# A nanobody against an MftR C-terminal domain

A tryptophan on a loop, flanked by acidic residues, is the landmark of this site on an MftR C-terminal domain-containing protein from Mycobacteriaceae. Two helical stretches complete the surface, mixing polar side chains with methionines and arginines. All structures and binding effects described here come from computation, and nothing has been measured.

Target sequence: MDSTFRFLGADAAELLDEFLGRRHPDLRERVRRSGTVPASDAELIMVALSEELTNNLDEDWEPAGYGRTVSAVMAAFNRTRIAEWP

Starting nanobody: QVQLAESGGGLVQAGGSLRLSCAASGRGYDIFLMGWFRQAPGKERDFVAGITWLSGIIYYADSVKGRFTITRDNYKNTLYLQMDSLKPEDTAVYYCKGIAMVLGGDELISVWGQGTLVTVSS

Predicted starting complex, target first:
Amino acid sequence: MDSTFRFLGADAAELLDEFLGRRHPDLRERVRRSGTVPASDAELIMVALSEELTNNLDEDWEPAGYGRTVSAVMAAFNRTRIAEWP
Amino acid sequence: QVQLAESGGGLVQAGGSLRLSCAASGRGYDIFLMGWFRQAPGKERDFVAGITWLSGIIYYADSVKGRFTITRDNYKNTLYLQMDSLKPEDTAVYYCKGIAMVLGGDELISVWGQGTLVTVSS
């Protein structure tokens, strides 16, 4: 079971997996093998997600279309980052 | 909670320069995107420049490319806008905007500063 991503909607979880496959294939493999996301890898994922968000904002910098999915993934991932920290 | 405070606005002659600052303060937030918008009297608010906070990727409106430079200091959580070769058309209230996330929260939030007036006289 994909515990890192189970709090995401199906589209958001698929998006994150697809992103990792395109942007960070070594990272995708690391996460799959370990079942966890260390803080340094979480930062890389958040950087990639924030860049994608920037390309999917409306003129007032509110998430639009695909950007709403990216925003939801960022929020869900942020909650996981907090839960993993001491 | 995160707060944004702009400074550096004022009156300047055409061809002159100003440097705006936007300090982010507060605890319990991660900032992901910051930038500048401006609103001239009687006009809609327009994007000016933005920067991704973690990676430093920079975006400019066409009207300011080559004249304005956005930078950030992640240590001070401060965004800057160097405005050179100013024109009367640049006269506006300049607003700092951030996209942030409350630690442990479940959505991104938008945060605006109070605005700082820039007047460029001919």
């Amino acid at each position: 079971m994909d515990s890192t991503f189970r709090f995401l909607g199906a589209d958001a979880a698929e998006l994150l997996d697809e992103f990792l496959g395109r942007r960070h294939p070594d990272l995708r493999e690391r996460v799959r093998r370990s079942g966890t996301v260390p803080a340094s890898d979480a930062e890389l994922i958040m950087v990639a997600l924030s860049e994608e968000l920037t390309n999917n904002l409306d003129e007032d910098w509110e998430p639009a279309g695909y950007g709403r999915t990216v925003s939801a993934v960022m929020a869900a991932f942020n909650r996981t980052r907090i839960a993993e920290w001491p | 909670q995160v707060q944004l405070a702009e400074s550096g606005g004022g009156l300047v002659q055409a061809g002159g320069s100003l440097r705006l600052s936007c300090a982010a303060s507060g605890r319990g937030y991660d900032i992901f995107l910051m930038g500048w918008f401006r609103q001239a009297p009687g006009k809609e608010r327009d994007f000016v420049a933005g920067i991704t906070w973690l990676s430093g990727i920079i975006y400019y409106a066409d009207s300011v490319k080559g004249r304005f430079t956005i930078t950030r200091d992640n240590y001070k959580n401060t965004l800057y806008l160097q405005m050179d070769s100013l024109k009367p058309e640049d006269t506006a209230v300049y607003y700092c905007k951030g996209i942030a996330m409350v630690l442990g929260g479940d959505e991104l939030i938008s945060v605006w500063g109070q605005g700082t007036l820039v007047t460029v006289s001919s």

Numbering runs sequentially along each chain and follows no antibody scheme. The binder's framework surrounds the target's Trp61, CDR2 faces the helix bearing Ser50, Glu51 and Thr54, and CDR3 follows the helix bearing Met74 and Arg79. Changes are always in the binder, and the partners they touch belong to the target. Each variant is built on the current lead, initially the starting nanobody, and compared with it.

## The CDR3 and CDR1 edges

The first variant changes methionine 101 to arginine and serine 110 to methionine, both in CDR3. The methionine rests against Met74, Ala75 and Asn78, while the serine hydrogen-bonds to Glu62. The pair is predicted to destabilize the complex. Arg101 keeps those neighbors and bonds to the Ser71 backbone, but Met110 only leans on Glu62 and Pro63. The lost hydrogen bond or a charge beside nonpolar residues could be responsible.

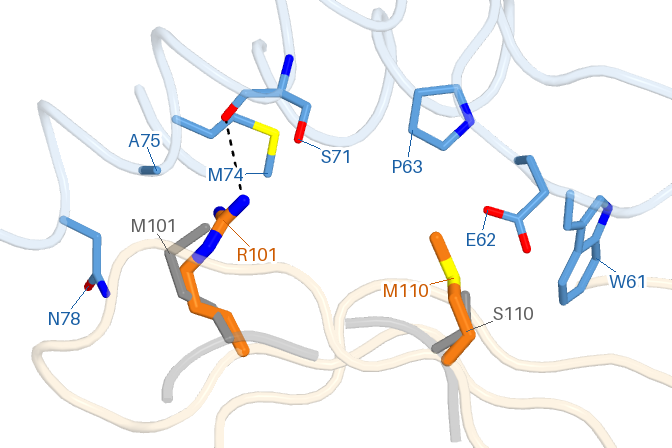
Methionine 101 to arginine and serine 110 to methionine near target Glu62, Ser71 and Met74, with old side chains gray, new ones orange and target residues blue. Throughout, dashed lines are the polar contacts of just the one model drawn; a bond that most other predictions lack is treated as absent in the text.

Next come aspartate 30 to isoleucine in CDR1, removing a salt bridge to Arg81, and aspartate 106 to proline in CDR3, beside Arg79. Computed binding stays about level. Ile30 meets Trp85 and the Pro106 backbone bonds to Arg79, perhaps offsetting what is lost.

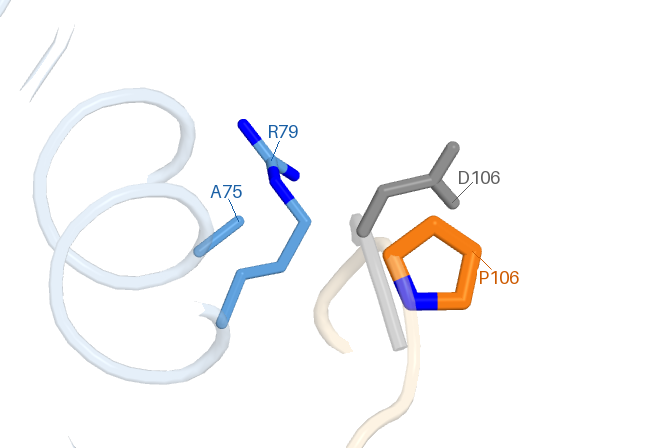
Aspartate 106 to proline beside target Ala75 and Arg79.

## CDR2 at Ser50 and Thr54

Threonine 52 to isoleucine alters a CDR2 residue lying against Thr54. The effect is computed to be neutral. Isoleucine also reaches Glu51, but the binder's Ser55 loses its hydrogen bond to that glutamate, so the extra nonpolar contact apparently brings no net gain.

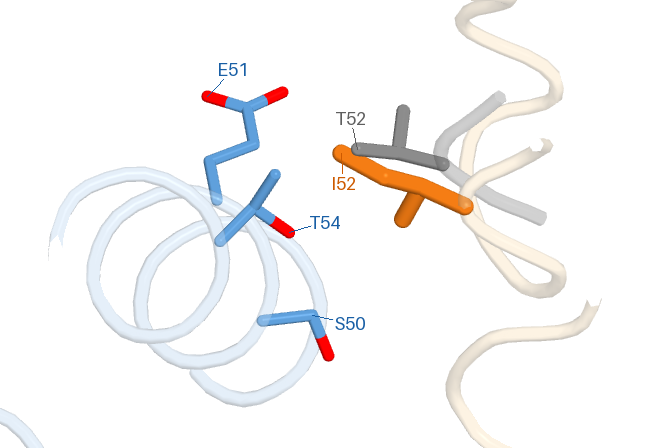
Threonine 52 to isoleucine near target Ser50, Glu51 and Thr54.

Threonine 52 to asparagine replaces the same contact with Thr54. This variant is predicted to bind more tightly and becomes the current lead. Asn52 hydrogen-bonds to the side chains of Ser50 and Thr54 and to the Ser50 backbone. An amide both donates and accepts hydrogen bonds, which probably suits these neighboring hydroxyls. The gain comes even though the binder's Asp30 loses its salt bridge.

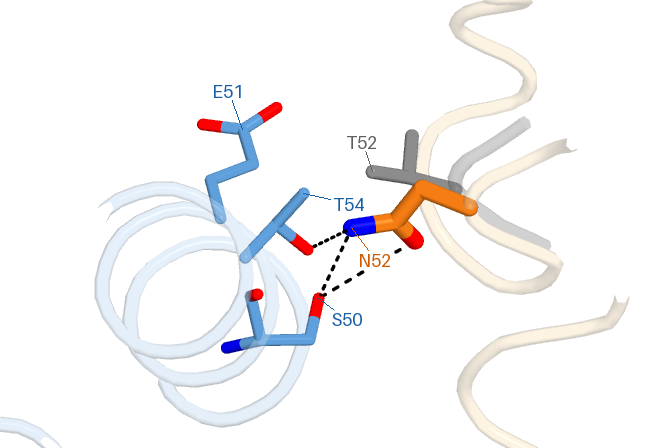
Threonine 52 to asparagine near target Ser50, Glu51 and Thr54.

## Between the helices

One variant combines aspartate 30 to serine, methionine 101 to valine, glycine 104 to aspartate and aspartate 106 to serine. In the current lead, Asp30 grazes Asn78, Met101 touches Ala75 and Asn78, Gly104 brushes Ile82, and Asp106 forms a salt bridge with Arg79. Predicted binding hardly moves. Ser30 finds Trp85 and Val101 retains Asn78, while the other two make only faint contact. The salt bridge seems dispensable in this combination.

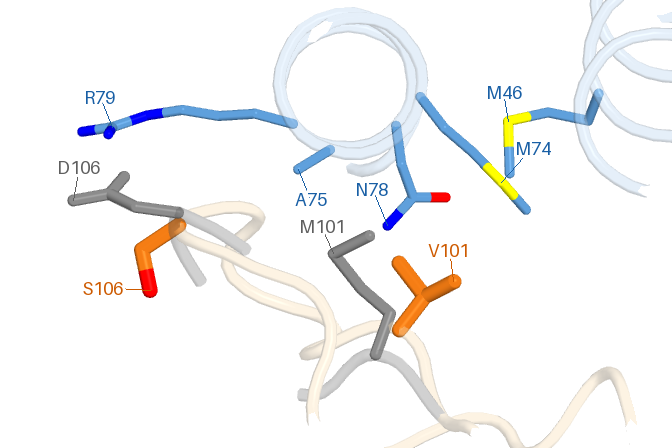
Methionine 101 to valine and aspartate 106 to serine near target Ala75, Asn78 and Arg79.

Asparagine 52 to serine, paired with aspartate 106 to serine, alters the residues bonded to Ser50 and Thr54 and to Arg79, respectively. Computed binding goes down. Ser52 has no stable partner, and Ser106 only skims Ala75 and Arg79. Because the previous variant tolerates Ser106, the likelier cause is that Ser52 is too short to replace the amide.

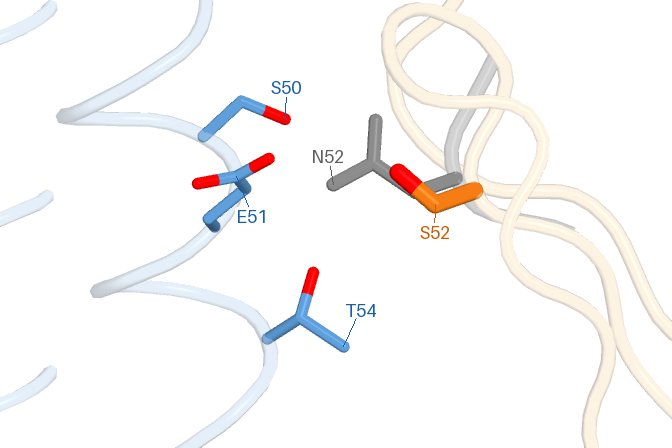
Asparagine 52 to serine near target Ser50, Glu51 and Thr54.

Asparagine 52 to phenylalanine puts an aromatic ring in place of the amide bonded to Ser50 and Thr54. It is predicted to bind much more weakly. The ring touches Thr54 without hydrogen bonding, and the binder's Ser55 and Tyr59 lose their contacts with this helix. Bulk probably compounds the loss of polarity.

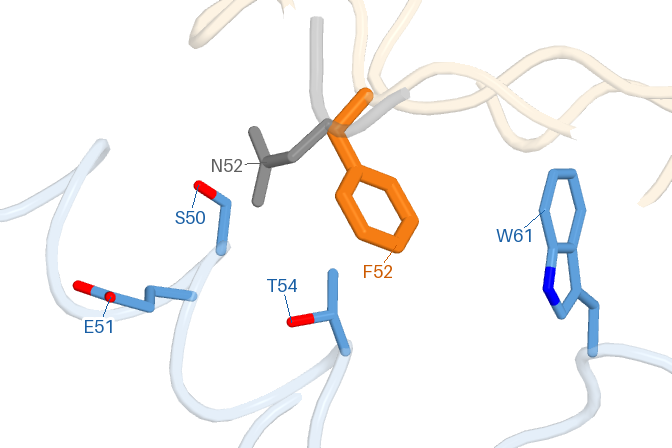
Asparagine 52 to phenylalanine near target Ser50, Thr54 and Trp61.

Aspartate 106 to serine returns alongside glutamate 107 to lysine, affecting the Arg79 salt bridge and a glancing contact with Ala75. The variant matches the current lead in silico. Both new residues stay at the fringe of the interface, where charge appears to matter little.

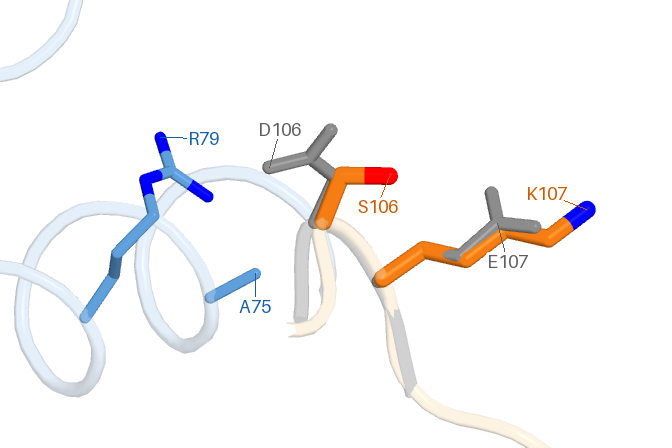
Aspartate 106 to serine and glutamate 107 to lysine near target Ala75 and Arg79.

## Around the Trp61 loop

Leucine 33 to aspartate in CDR1 joins three CDR2 changes: asparagine 52 to leucine, serine 55 to asparagine and tyrosine 59 to aspartate. Leu33 touches Thr54 and Trp61, Asn52 bonds to Ser50 and Thr54, Ser55 meets Glu51, and Tyr59 lies against Thr54. The set is computed to be unfavorable. Asp33 bonds to Thr54 and Asn55 to Glu51, but Leu52 offers only nonpolar contact and Asp59 disengages. The new bonds may not repay the loss of the Asn52 network, and added negative charge may suit this acidic region poorly.

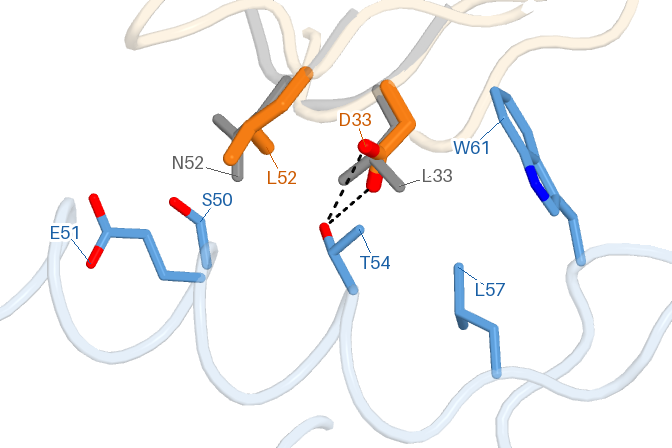
Leucine 33 to aspartate and asparagine 52 to leucine near target Ser50, Thr54 and Trp61.

Serine 55 to glycine removes a side chain next to Glu51, while leucine 108 to lysine replaces a CDR3 contact with Ser71 and Met74. Computed binding drops sharply. Gly55 merely brushes Val47 and Ser50, and in the shifted pose Lys108 lies by Pro63, forming a salt bridge with Glu62. The binder's Lys97 also loses its bond to the Trp61 backbone. The new ion pair seems a poor trade for nonpolar contact with the helix, although the glycine may share the blame.

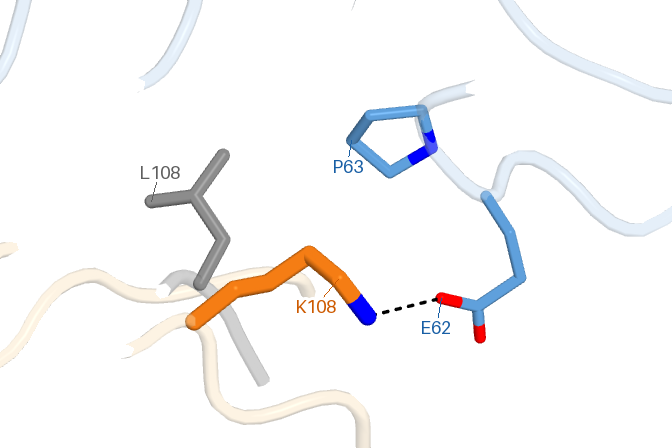
Leucine 108 to lysine near target Glu62 and Pro63, with the old binder laid onto the new pose.

Leucine 33 to serine shortens the side chain touching Thr54 and Trp61, and leucine 103 to isoleucine reshapes the CDR3 contact with Ile82. Together they underperform in silico. Ile103 keeps its partner, whereas Ser33 retains only Trp61, and the binder's Ile99 leaves that ring. A small polar residue plausibly gives the tryptophan poorer cover.

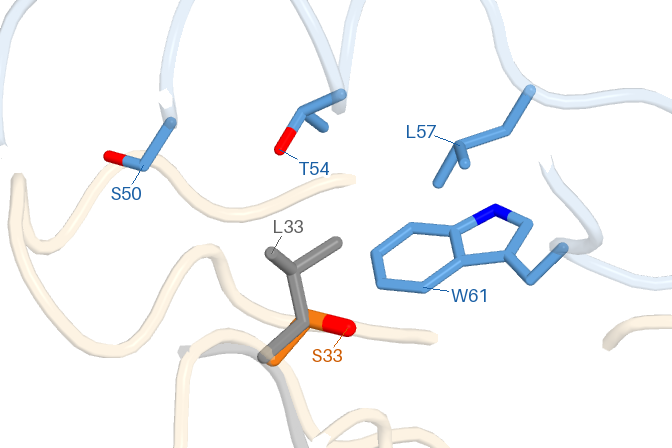
Leucine 33 to serine near target Thr54, Leu57 and Trp61.

## The Glu51 and Arg79 flanks

Isoleucine 57 to arginine in CDR2 and glycine 105 to aspartate in CDR3 involve residues that scarcely reach Glu51 and Arg79, respectively. The combination is predicted to stabilize the complex, and both changes enter the current lead. Arg57 forms a salt bridge with Glu51, while Asp105 remains marginal. The long cationic side chain is the likelier contributor, though neither change is tested alone.

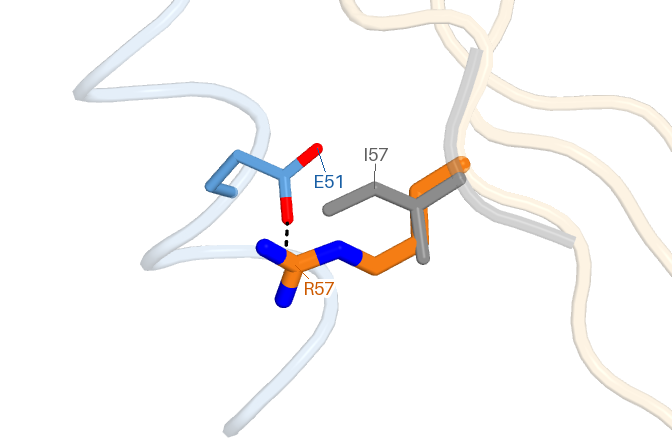
Isoleucine 57 to arginine beside target Glu51.

## The Trp61 and Met74 surfaces

Glycine 50 to leucine adds a CDR2 side chain where the binder just skirts Trp61, and leucine 108 to methionine alters a contact with Met74 and Ala75. Weaker binding is predicted. Leu50 reaches Trp61, and Met108 touches Leu53 and Met74. However, the binder's Leu33 loses Trp61, its Lys97 loses the backbone bond there, and its Arg45 loses a salt bridge to Asp60. Crowding around the tryptophan is a plausible explanation.

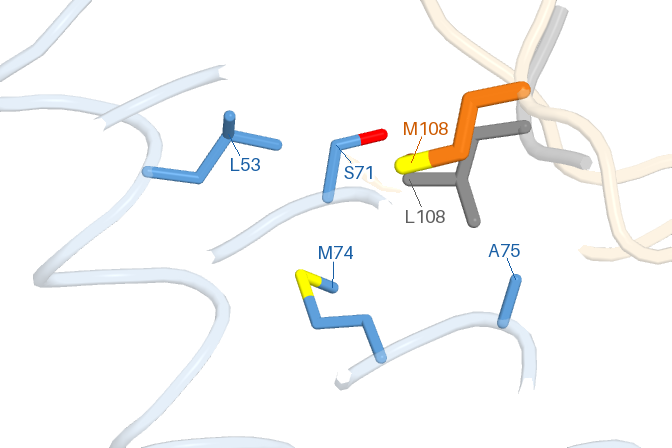
Leucine 108 to methionine among target Leu53, Ser71, Met74 and Ala75.

Another variant makes the changes phenylalanine 32 to isoleucine, leucine 33 to valine, isoleucine 99 to valine and aspartate 105 to leucine. Phe32 contacts Met46 and Met74, Leu33 contacts Thr54 and Trp61, Ile99 meets Leu57, and Asp105 grazes Arg79. This variant outperforms the current lead in silico and replaces it. Ile32 sits against Ser50 and Met74, Val33 keeps Trp61, Val99 meets Pro63, and the Leu105 backbone bonds to Arg79. The binder's Glu107 also gains a salt bridge to Arg68. Smaller nonpolar side chains may let the surfaces settle together, but no single change can be credited.

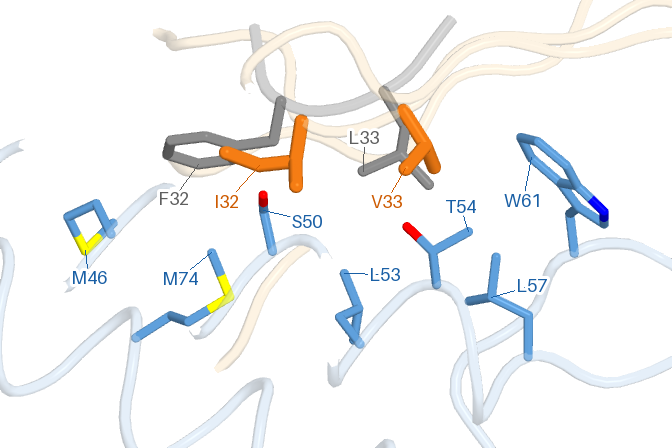
Leucine 33 to valine and phenylalanine 32 to isoleucine near target Ser50, Trp61 and Met74.

## CDR3 at Asn78 and Ile82

Methionine 101 to valine and leucine 103 to glutamine change residues touching Met46 and Asn78, and Arg79 and Ile82, respectively. Computed binding is essentially unchanged. Val101 keeps Asn78 and Gln103 keeps Ile82, suggesting some latitude in size and polarity at this end.

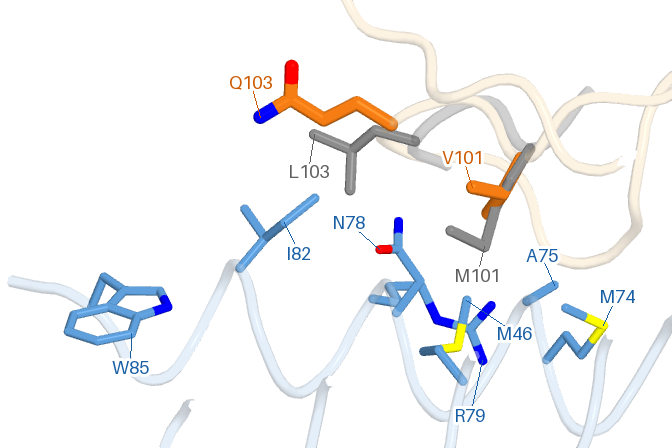
Methionine 101 to valine and leucine 103 to glutamine near target Asn78, Arg79 and Ile82.

Methionine 101 to valine is also tested alone, again replacing the contact with Met46 and Asn78. It is predicted neither to stabilize nor to destabilize the complex. Valine retains only Asn78, and the binder's Glu107 loses its bridge to Arg68, so neither lost interaction appears essential.

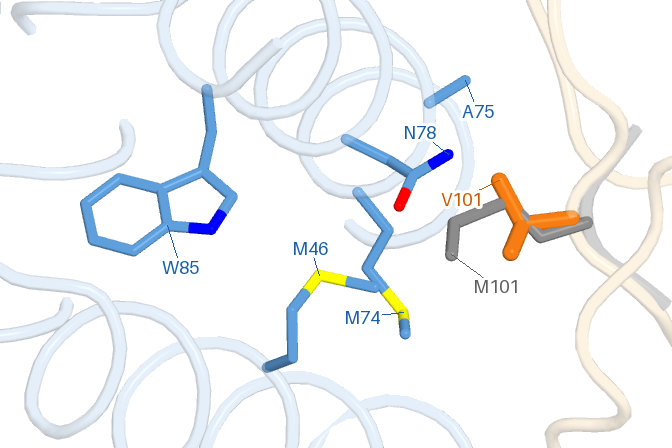
Methionine 101 to valine near target Met46, Met74 and Asn78.

## The Ser50 helix

Asparagine 52 to histidine substitutes a polar ring for the amide bonded to Ser50 and Thr54. The change is computed to be strongly unfavorable. His52 bonds to the Ser50 side chain and touches Glu51, but the bonds to Thr54 and the backbone disappear. The binder's Ile32 and Leu54 lose contacts too. As with phenylalanine, a ring seems too bulky here.

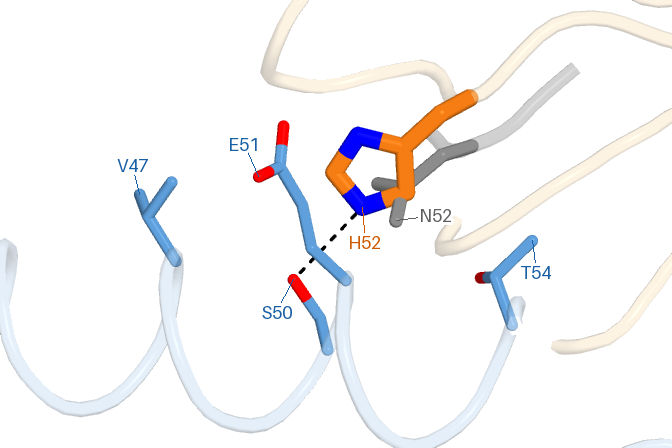
Asparagine 52 to histidine near target Val47, Ser50, Glu51 and Thr54.

## The complex as a whole

The best design overall carries Ile32, Val33, Asn52, Arg57, Val99 and Leu105. It is predicted to bind far more tightly than the starting nanobody, with a confidently modelled interface.

Final sequence: QVQLAESGGGLVQAGGSLRLSCAASGRGYDIIVMGWFRQAPGKERDFVAGINWLSGRIYYADSVKGRFTITRDNYKNTLYLQMDSLKPEDTAVYYCKGVAMVLGLDELISVWGQGTLVTVSS

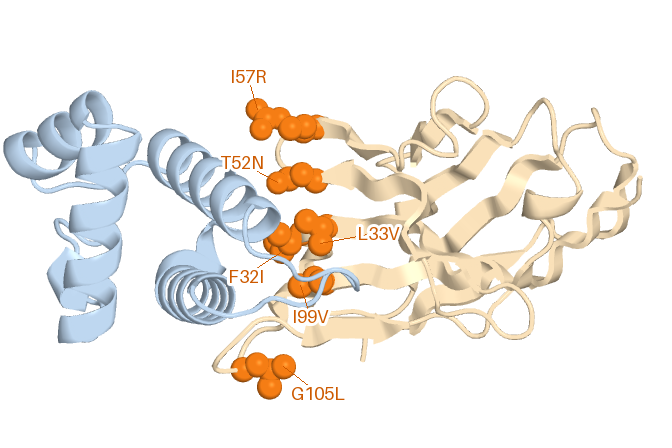
The final complex, with the target pale blue, the binder pale orange and side chains that differ from the start as orange spheres.

The predictions most clearly favor asparagine at binder position 52, bonded to the target's Ser50 and Thr54. Threonine and isoleucine serve less well, and phenylalanine and histidine are best avoided.

Around the target's Trp61, they favor nonpolar cover from the binder's Val33, Phe37, Phe47 and Tyr59, with Arg45, Lys97 and Ser110 supplying polar partners for the acidic loop. The target's Met74 is served by aliphatic side chains at binder positions 32 and 108. Variants that put a polar residue at 33, enlarge Gly50 or replace Leu108 all fare worse in silico, though always alongside other changes.

Arginine at binder position 57 belongs to a favored pair of changes, but its bridge to the target's Glu51 is not among the final modelled contacts. Binder positions 30, 101, 103, 106 and 107 appear more forgiving. Overall, the predictions favor precise hydrogen bonding at the target's Ser50 and Thr54, and close, uncrowded nonpolar contact with its Trp61 and Met74.